# Designing a minibinder against a Ligilactobacillus ruminis transposase

Target, a transposase from Ligilactobacillus ruminis: MKSRVARLPEYLCFGEFSSVNSTMSFICCDAEGSHDIVAILENRLTKKIREHFMNRYTNRERAAVKSVVVDLNAQYIKFIKELFPNARIIIDRFHIVQLVGRALDNARISLMKKMNDCHCREYKILKAHWRLFHKDSADLEAARSVYLRGVNEYMAQQNALDLIVKNHPQFEKVYDAYQDVFNALKKKNRERLIDVLENYRRSGQNMDTAISTLKKNMTAVLNSVEYDFSNGTVEG

Starting minibinder: MFKLTEEEKKLINKKRPKAKKIFNDYFDYGFDKEFDIDYFQFLIENGILSPFSPFGINYKKILKKILKKLKKE

The predicted pose of the binder on its target:
């Protein structure tokens, strides 16, 4: 007999998406293998999600779940622990980068607004080449000049970055925090991630709030570098 | 998978304003105007954006919708 529901996977992903008419939906899928959909709900109210899993799976079945990957802004931590008492909560690395990247971008825009001359080289770099600041700093070309459209000059990417970062210490603090978080995640370095978050010094900018948010969710954030849910079973 | 084929990249680049509009209609994370498809491919290459994560599942679905709409034209 086919079971009335598919077996509850041990490794779950919780996600949300909007339909064309702005209706938010909840998705749960197997984090491994074929990434089979476990549930799609047209409603993301925690009550409805909780009812779905409690009506379909026993306490024993739910206790077998080992991890749940969720959005950093998810309001689900307590209810996930209720549903899946033995599950490790893992914050999606993408959302961590998005959070600190937003703070970096806010700092870039704030710096542009403080500039008196929107025709200077610095302003043009900030305006036209935001991606330089979000790249891994190790990937910036340091020797070969490239044409920078919008700036209309040839220069090495590292030189363009340095023109901004080395002349604006408060922006540099935000840039360095972004790079340190990004690289700790890329290298899956738990101890470095702790060090970066614990030793971050206030800049007076939105990065302060971003780092505070990560620290408030430290266990789940650190799980993002300990457990690689992207290494699911190879599909045949 | 997540990675775009060269043909898919060419299609998106040919109709980039429309692709960006569709993509941005589905993201609500505050700097979605600054995240574009090329940047997301960079995040995939660096192991930050995973097809098995909550956002990665949505991103994959949105890419399919973008490609489908762009192919109709």
């Amino acid at each position: 007999m086919k079971s009335r529901v598919a077996r509850l996977p041990e490794y779950l992903c919780f996600g949300e998406f909007s339909s064309v008419n702005s209706t938010m939906s909840f998705i749960c899928c197997d984090a491994e293998g074929s990434h089979d959909i476990v549930a799609i709900l047209e409603n993301r109210l925690t009550k409805k999600i909780r009812e779905h899993f409690m009506n379909r799976y026993t306490n024993r079945e739910r206790a077998a779940v080992k991890s749940v990957v969720v959005d950093l802004n998810a309001q689900y931590i307590k209810f996930i622990k209720e549903l899946f008492p033995n599950a490790r909560i893992i914050i999606d690395r993408f959302h961590i980068v998005q959070l600190v990247g937003r703070a970096l971008d806010n700092a870039r825009i704030s710096l542009m607004k403080k500039m008196n001359d929107c025709h200077c080289r610095e302003y043009k770099i900030l305006k036209a080449h935001w991606r330089l600041f979000h790249k891994d700093s190790a990937d910036l070309e340091a020797a070969r000049s490239v044409y920078l459209r919008g700036v209309n000059e040839y220069m090495a990417q590292q030189n363009a970055l340095d023109l901004i970062v080395k002349n604006h210490p408060q922006f540099e603090k935000v840039y360095d925090a972004y790079q340190d978080v990004f690289n700790a995640l890329k290298k899956k370095n738990r101890e470095r991630l702790i060090d970066v978050l614990e030793n971050y010094r206030r800049s007076g900018q939105n990065m302060d709030t971003a780092i505070s948010t990560l620290k408030k969710n430290m266990t789940a954030v650190l799980n993002s570098v300990e457990y690689d849910f992207s290494n699911g079973t190879v599909e045949g | 998978m997540f990675k775009l084929t060269e043909e898919e990249k060419k299609l998106i680049n040919k109709k980039r304003p429309k692709a960006k509009k569709i993509f941005n209609d589905y993201f609500d994370y505050g700097f979605d105007k600054e995240f574009d498809i090329d940047y997301f491919q960079f995040l995939i290459e660096n192991g930050i954006l995973s097809p098995f994560s909550p956002f990665g599942i949505n991103y994959k679905k949105i890419l399919k919708k973008i490609l489908k709409k762009l192919k109709k034209e």

Every structure and binding effect described here is computed, not measured.

## Trial 1

Q: What does F55N do in the binder's fourth helix?

A: Predicted affinity falls sharply. F55 rests against target F94, and with asparagine there the binder cannot be placed reliably. A small polar amide is probably a poor substitute for a ring against this hydrophobic partner. The starting design remains the current lead.

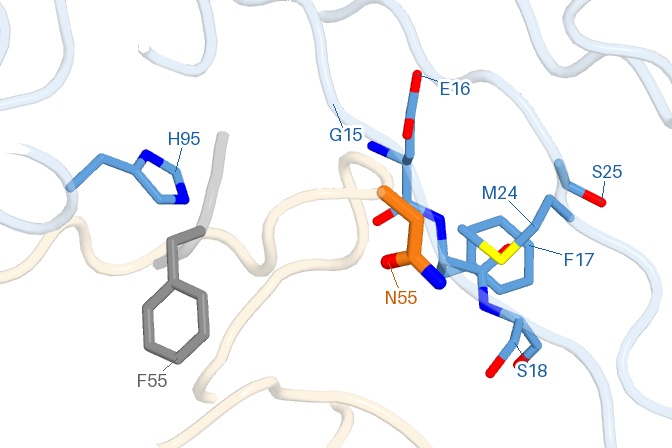
F55N, laid onto the earlier pose near target F17, M24 and H95, with the old side chain gray, the new one orange and target residues blue. Throughout, dashed lines are the polar contacts of just the one model drawn; the text follows the consensus of the predictions, so the two can differ.

## Trial 2

Q: How does E34L+F52G+N58A fare?

A: It is a poorer predicted binder and is dropped. Binder E34 has no lasting contact to lose, but loop residue F52 lies against target H35, F229 and S230, and N58 hydrogen-bonds to the backbone of target E16. Glycine and alanine remove the groups responsible. The variant's pose is uncertain, and no single mutation can be blamed.

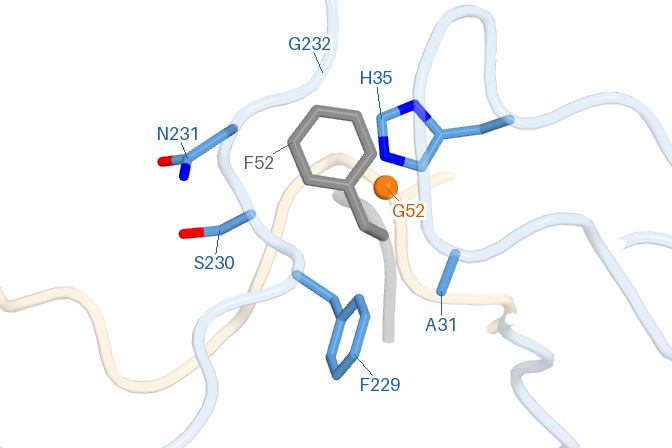
F52G beside target H35, F229 and S230.

## Trial 3

Q: What follows from D36E+F40M?

A: The pair is predicted to diminish binding greatly and is not kept. Binder D36 forms a salt bridge with target R131, while F40, in the third helix, leans on target F94. Charge and hydrophobicity are conserved, yet no dependable pose emerges, suggesting that length or shape matters at one or both positions.

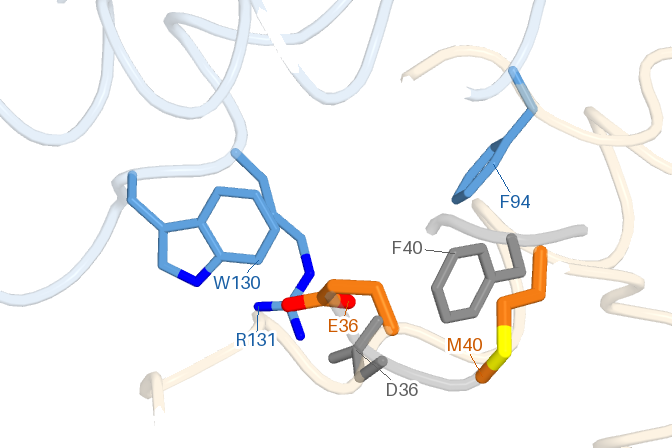
D36E+F40M, laid onto the earlier pose, with target F94, W130 and R131.

## Trial 4

Q: What is the effect of Y26H+F42Q+L43I?

A: This variant is predicted to bind far more weakly and is discarded. Binder Y26 only grazes target S18 and V20. In the third helix, F42 sits against target K135 and F182, and L43 against F94. Losing a ring or branching next to the helix backbone could spoil that fit, but the new pose is too uncertain to tell.

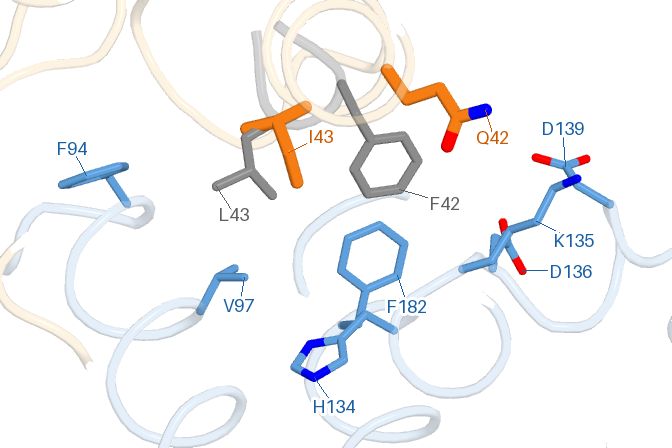
F42Q and L43I among target F94, K135 and F182.

## Trial 5

Q: How does E34L+F42Y compare with the current lead?

A: Predicted affinity rises, and it becomes the current lead. Binder Y42 keeps the ring's contacts with target K135 and F182 and adds hydrogen bonds to D139 and the backbone of D136. Tyrosine seems suited to a spot where hydrophobic surface meets polar groups. Binder L34 brushes target W130, while L43 gains target F182 and P54 gains I27 and C29. Neither mutation is tested alone, so credit is shared.

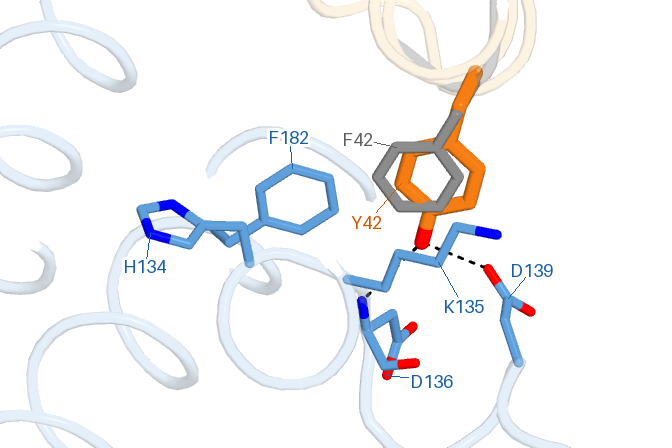
F42Y with target K135, D136, D139 and F182.

## Trial 6

Q: What happens with F31A+S53I, both in binder loops?

A: The result is a much poorer predicted binder, so the current lead stays. Alanine gives up F31's contact with target R102. Isoleucine meets target F94, whereas S53 just skims D92. The binder shifts, and its P54 leaves target C13, G15 and I27. The missing ring, the added bulk or both may be responsible.

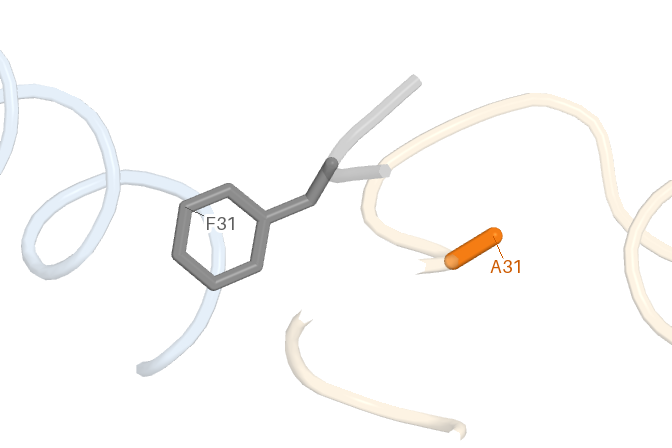
F31A, with the old binder laid onto the new pose and no target residue near enough to draw.

## Trial 7

Q: What about S53A alone?

A: Predicted affinity is essentially unchanged, and the mutation is not adopted. Alanine makes glancing contact with target C13, V69, D92 and F229. Binder N58 regains its hydrogen bond to the E16 backbone, while P54 loses target I27 and C29. The serine hydroxyl appears dispensable.

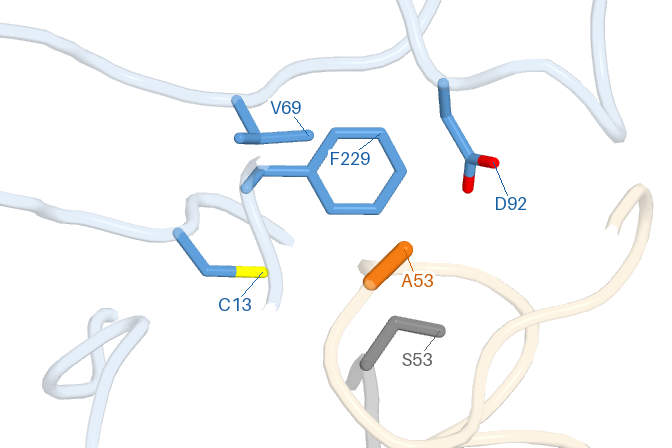
S53A near target C13, V69, D92 and F229.

## Trial 8

Q: How does K33S affect the design?

A: It is predicted to bind about as tightly, and K33 stays. This loop lysine forms a salt bridge with target D105 and lies along W130, but also sits near the positive R108. Serine makes no lasting contact, so the lost attraction and the relieved repulsion may roughly cancel.

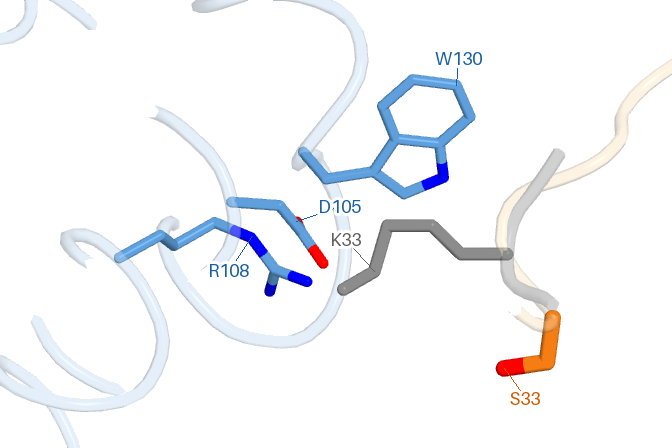
K33S with target D105, R108 and W130.

## Trial 9

Q: What does L34R+L43F+L49K bring?

A: Predicted affinity falls, and the set is dropped. Binder R34 pairs with target D105, and F43 adds V97 to its partners F94 and F182. However, K49 meets target F229 instead of F94, and the pose moves. Binder Y39 loses a hydrogen bond to target Y178, Y42 loses F182, and D36 stops lying against R131. The new contacts apparently do not repay this disruption.

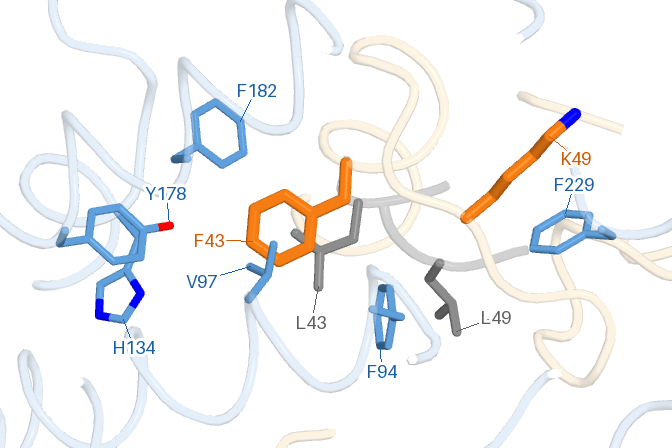
L43F and L49K with target F94, V97, F182 and F229.

## Trial 10

Q: Where does K33R+F52G+N58R leave the design?

A: It is predicted to bind more tightly and takes over as the current lead. Binder R33 keeps the salt bridge to target D105, without the lysine's W130 contact or closeness to R108. R58, like N58, rests on target F17. G52 trades the ring's contact with target H35 for light touches on C13, A31, H35 and F229, and binder P54 moves toward target V69, V70 and D92.

Glycine may let the loop settle differently, though the contacts do not clearly explain the gain. F52G also appears in trial 2, so that loss does not mean this ring is essential.

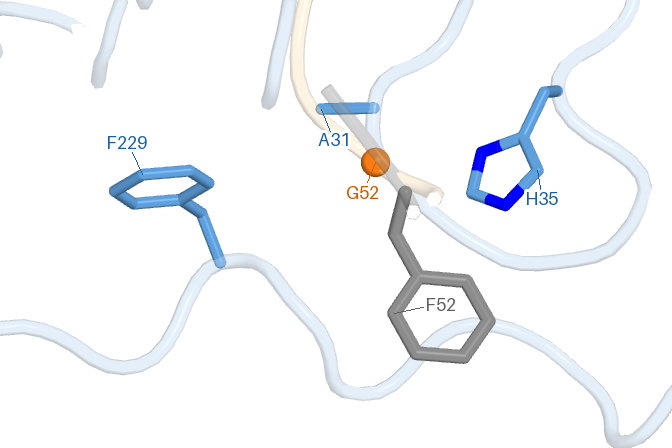
F52G near target A31, H35 and F229, with the old binder laid onto the new pose.

## Trial 11

Q: What comes of Y26E+N46Q+S50N?

A: Together they are predicted to boost binding, and all are carried forward. Binder Q46 preserves the contacts with target F182 and K186, including the hydrogen bond to K186. N50 lies against target F229, replacing serine's R93 hydrogen bond and S230 contact. Position 26 has no stable partner before or after. Elsewhere, binder D28 gains hydrogen bonds to target S22 and D38 meets R131, so the benefit may be indirect.

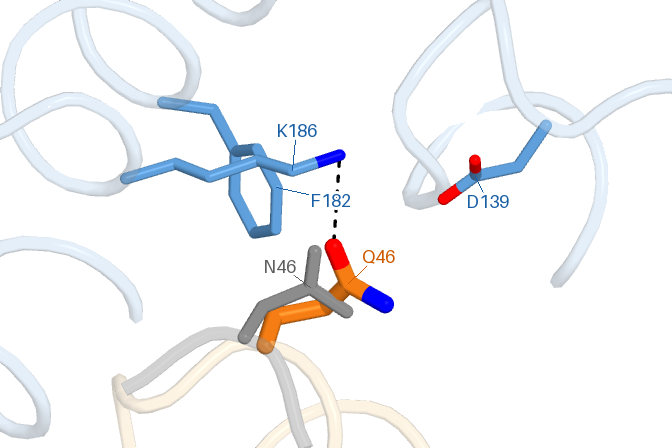
N46Q beside target D139, F182 and K186.

## Trial 12

Q: How does F27Q+F55M+I57F perform?

A: It is a poorer predicted binder and is set aside. Binder position 27 stays clear of the target, and M55 still meets target F94. F57 presses on target I27 and I37, whereas I57 only brushes C29 and H35. The pose shifts, separating binder D28 from target S22 and D36 from W130. The bulkier 57 may displace the helix, or 55 may need its ring, as trial 1 would also suggest.

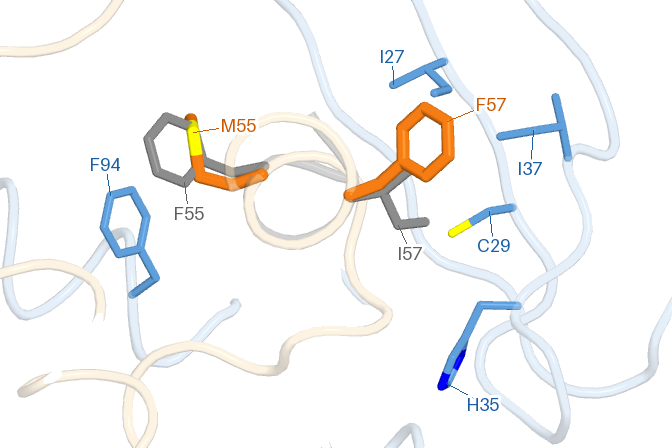
I57F and F55M with target I27, C29, I37 and F94.

## Trial 13

Q: What does S53D+P54L do at the start of the fourth helix?

A: Predicted affinity falls, and the current lead stands. Binder P54 nestles against target C13, F14, G15, I27 and C29, of which leucine retains only G15 and I27. D53 replaces serine's F229 contact with one to target D92, bringing like charges together, and the binder shifts. Repulsion and the loss of proline's compact fit are both plausible causes.

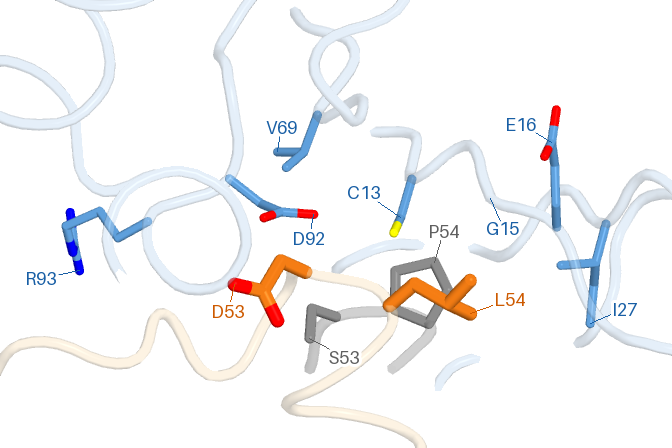
P54L and S53D with target C13, G15, I27 and D92.

## Trial 14

Q: What is the outcome of L43T+Q46K in the third helix?

A: The variant is predicted to bind more weakly and is not retained. Binder K46 gains a salt bridge to target D139 but lacks glutamine's hydrogen bond to K186. The smaller, more polar T43 keeps target F94 and loses F182. A new charge pair may not compensate for thinner hydrophobic packing.

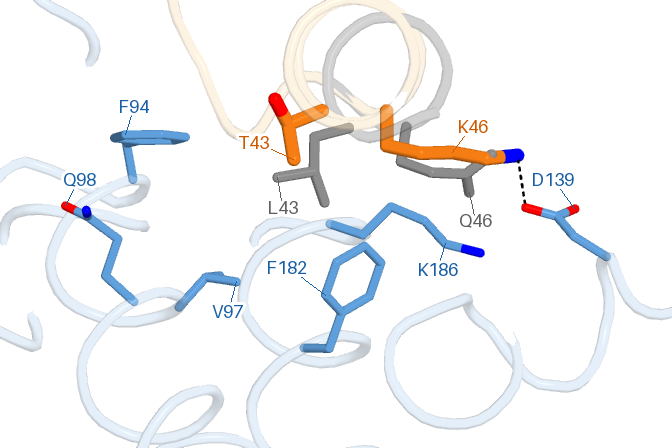
Q46K and L43T with target F94, D139, F182 and K186.

## Trial 15

Q: How does F27S+D36E turn out?

A: It is predicted to diminish binding and is dropped. Binder E36 keeps the W130 contact and R131 salt bridge, and position 27 touches the target in neither design, so local contacts do not explain the result. Farther away, binder D28 and R58 lose hydrogen bonds to target S22 and S18. Both mutated positions have now featured in losses twice, but never alone.

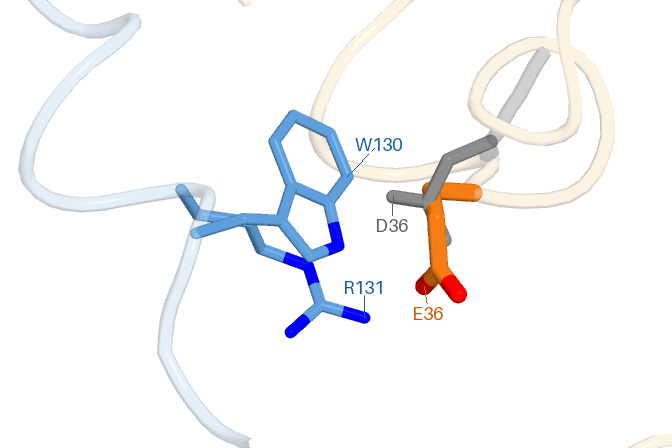
D36E with target W130 and R131.

## Trial 16

Q: What does D28G do in the loop after the second helix?

A: It is a better predicted binder and becomes the current lead. D28 lies against target S19, V20 and S22 and hydrogen-bonds to S22, all of which glycine gives up. The pose shifts, bringing binder F31 onto target F94 and Q98, and R33 onto G101. Binder D32 loses a salt bridge to target R102, and D38 and F40 leave R131 and F94 respectively. Glycine's backbone freedom probably lets the loop find a better overall fit.

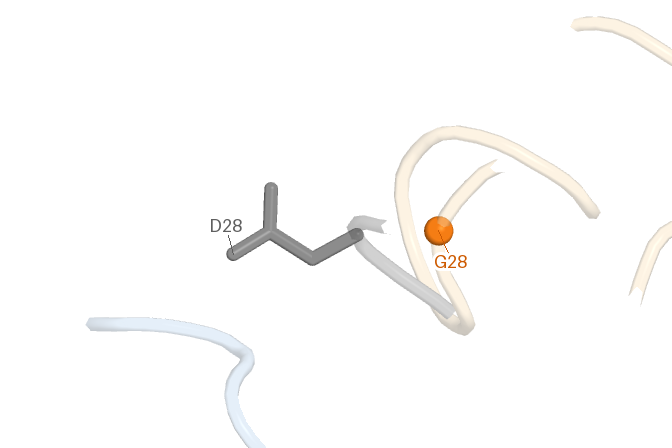
D28G, with the old binder laid onto the new pose and no target residue within drawing range.

## Trial 17

Q: What about E73D at the binder's C-terminus?

A: Predicted affinity holds about level, and E73 stays. Neither acid makes lasting contact with the target, so shortening this side chain likely matters little.

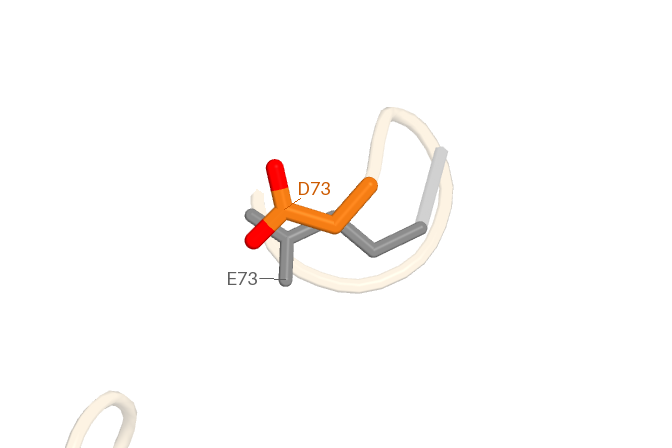
E73D, with no target residue close enough to show.

## What the predictions favor

The best design comes from trial 16 and carries Y26E+D28G+K33R+E34L+F42Y+N46Q+S50N+F52G+N58R. It is predicted to bind far more tightly than the start, with a confidently modelled interface.

Final minibinder: MFKLTEEEKKLINKKRPKAKKIFNDEFGYGFDRLFDIDYFQYLIEQGILNPGSPFGIRYKKILKKILKKLKKE

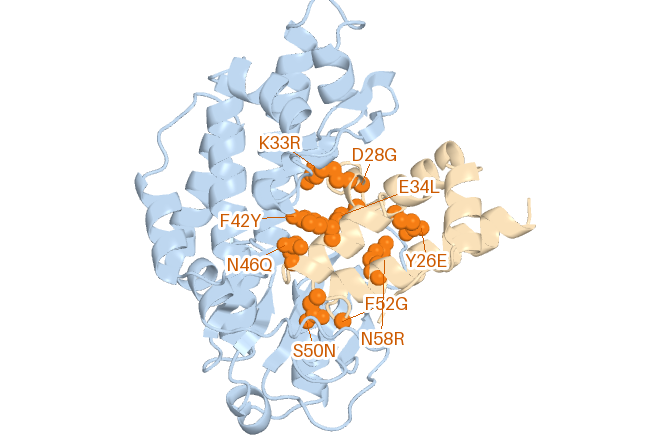
The final complex, with the target pale blue, the binder pale orange and side chains that differ from the start as orange spheres.

The predictions favor hydrophobic cover for target F94, supplied by binder F31, L34, L43, L49 and F55. Binder I48 hydrogen-bonds to the F94 backbone and rests against target V97, F182 and L185. Nearby, tyrosine at 42 combines ring packing with hydrogen bonds to target D136 and D139, while a neutral amide at 46 suits target K186.

Along the target's helices, binder D36 pairs with R131, and Y39 lies against W130 and H134. Binder R33 pairs with D105, although charge at 33 appears optional. On the target's strands, the predictions favor compact hydrophobic residues, binder P54 and I57, with R58 lying over target F17 and hydrogen-bonding to S19 and S22. Glycine is favored at 28, it works at 52 in the final combination, and serine or alanine serves at 53.

Replacing F55 with a small polar residue is the clearest thing to avoid. Evidence from combined mutations also argues against bulk or negative charge at 53, lengthening D36, and replacing F31, L43, L49 or P54.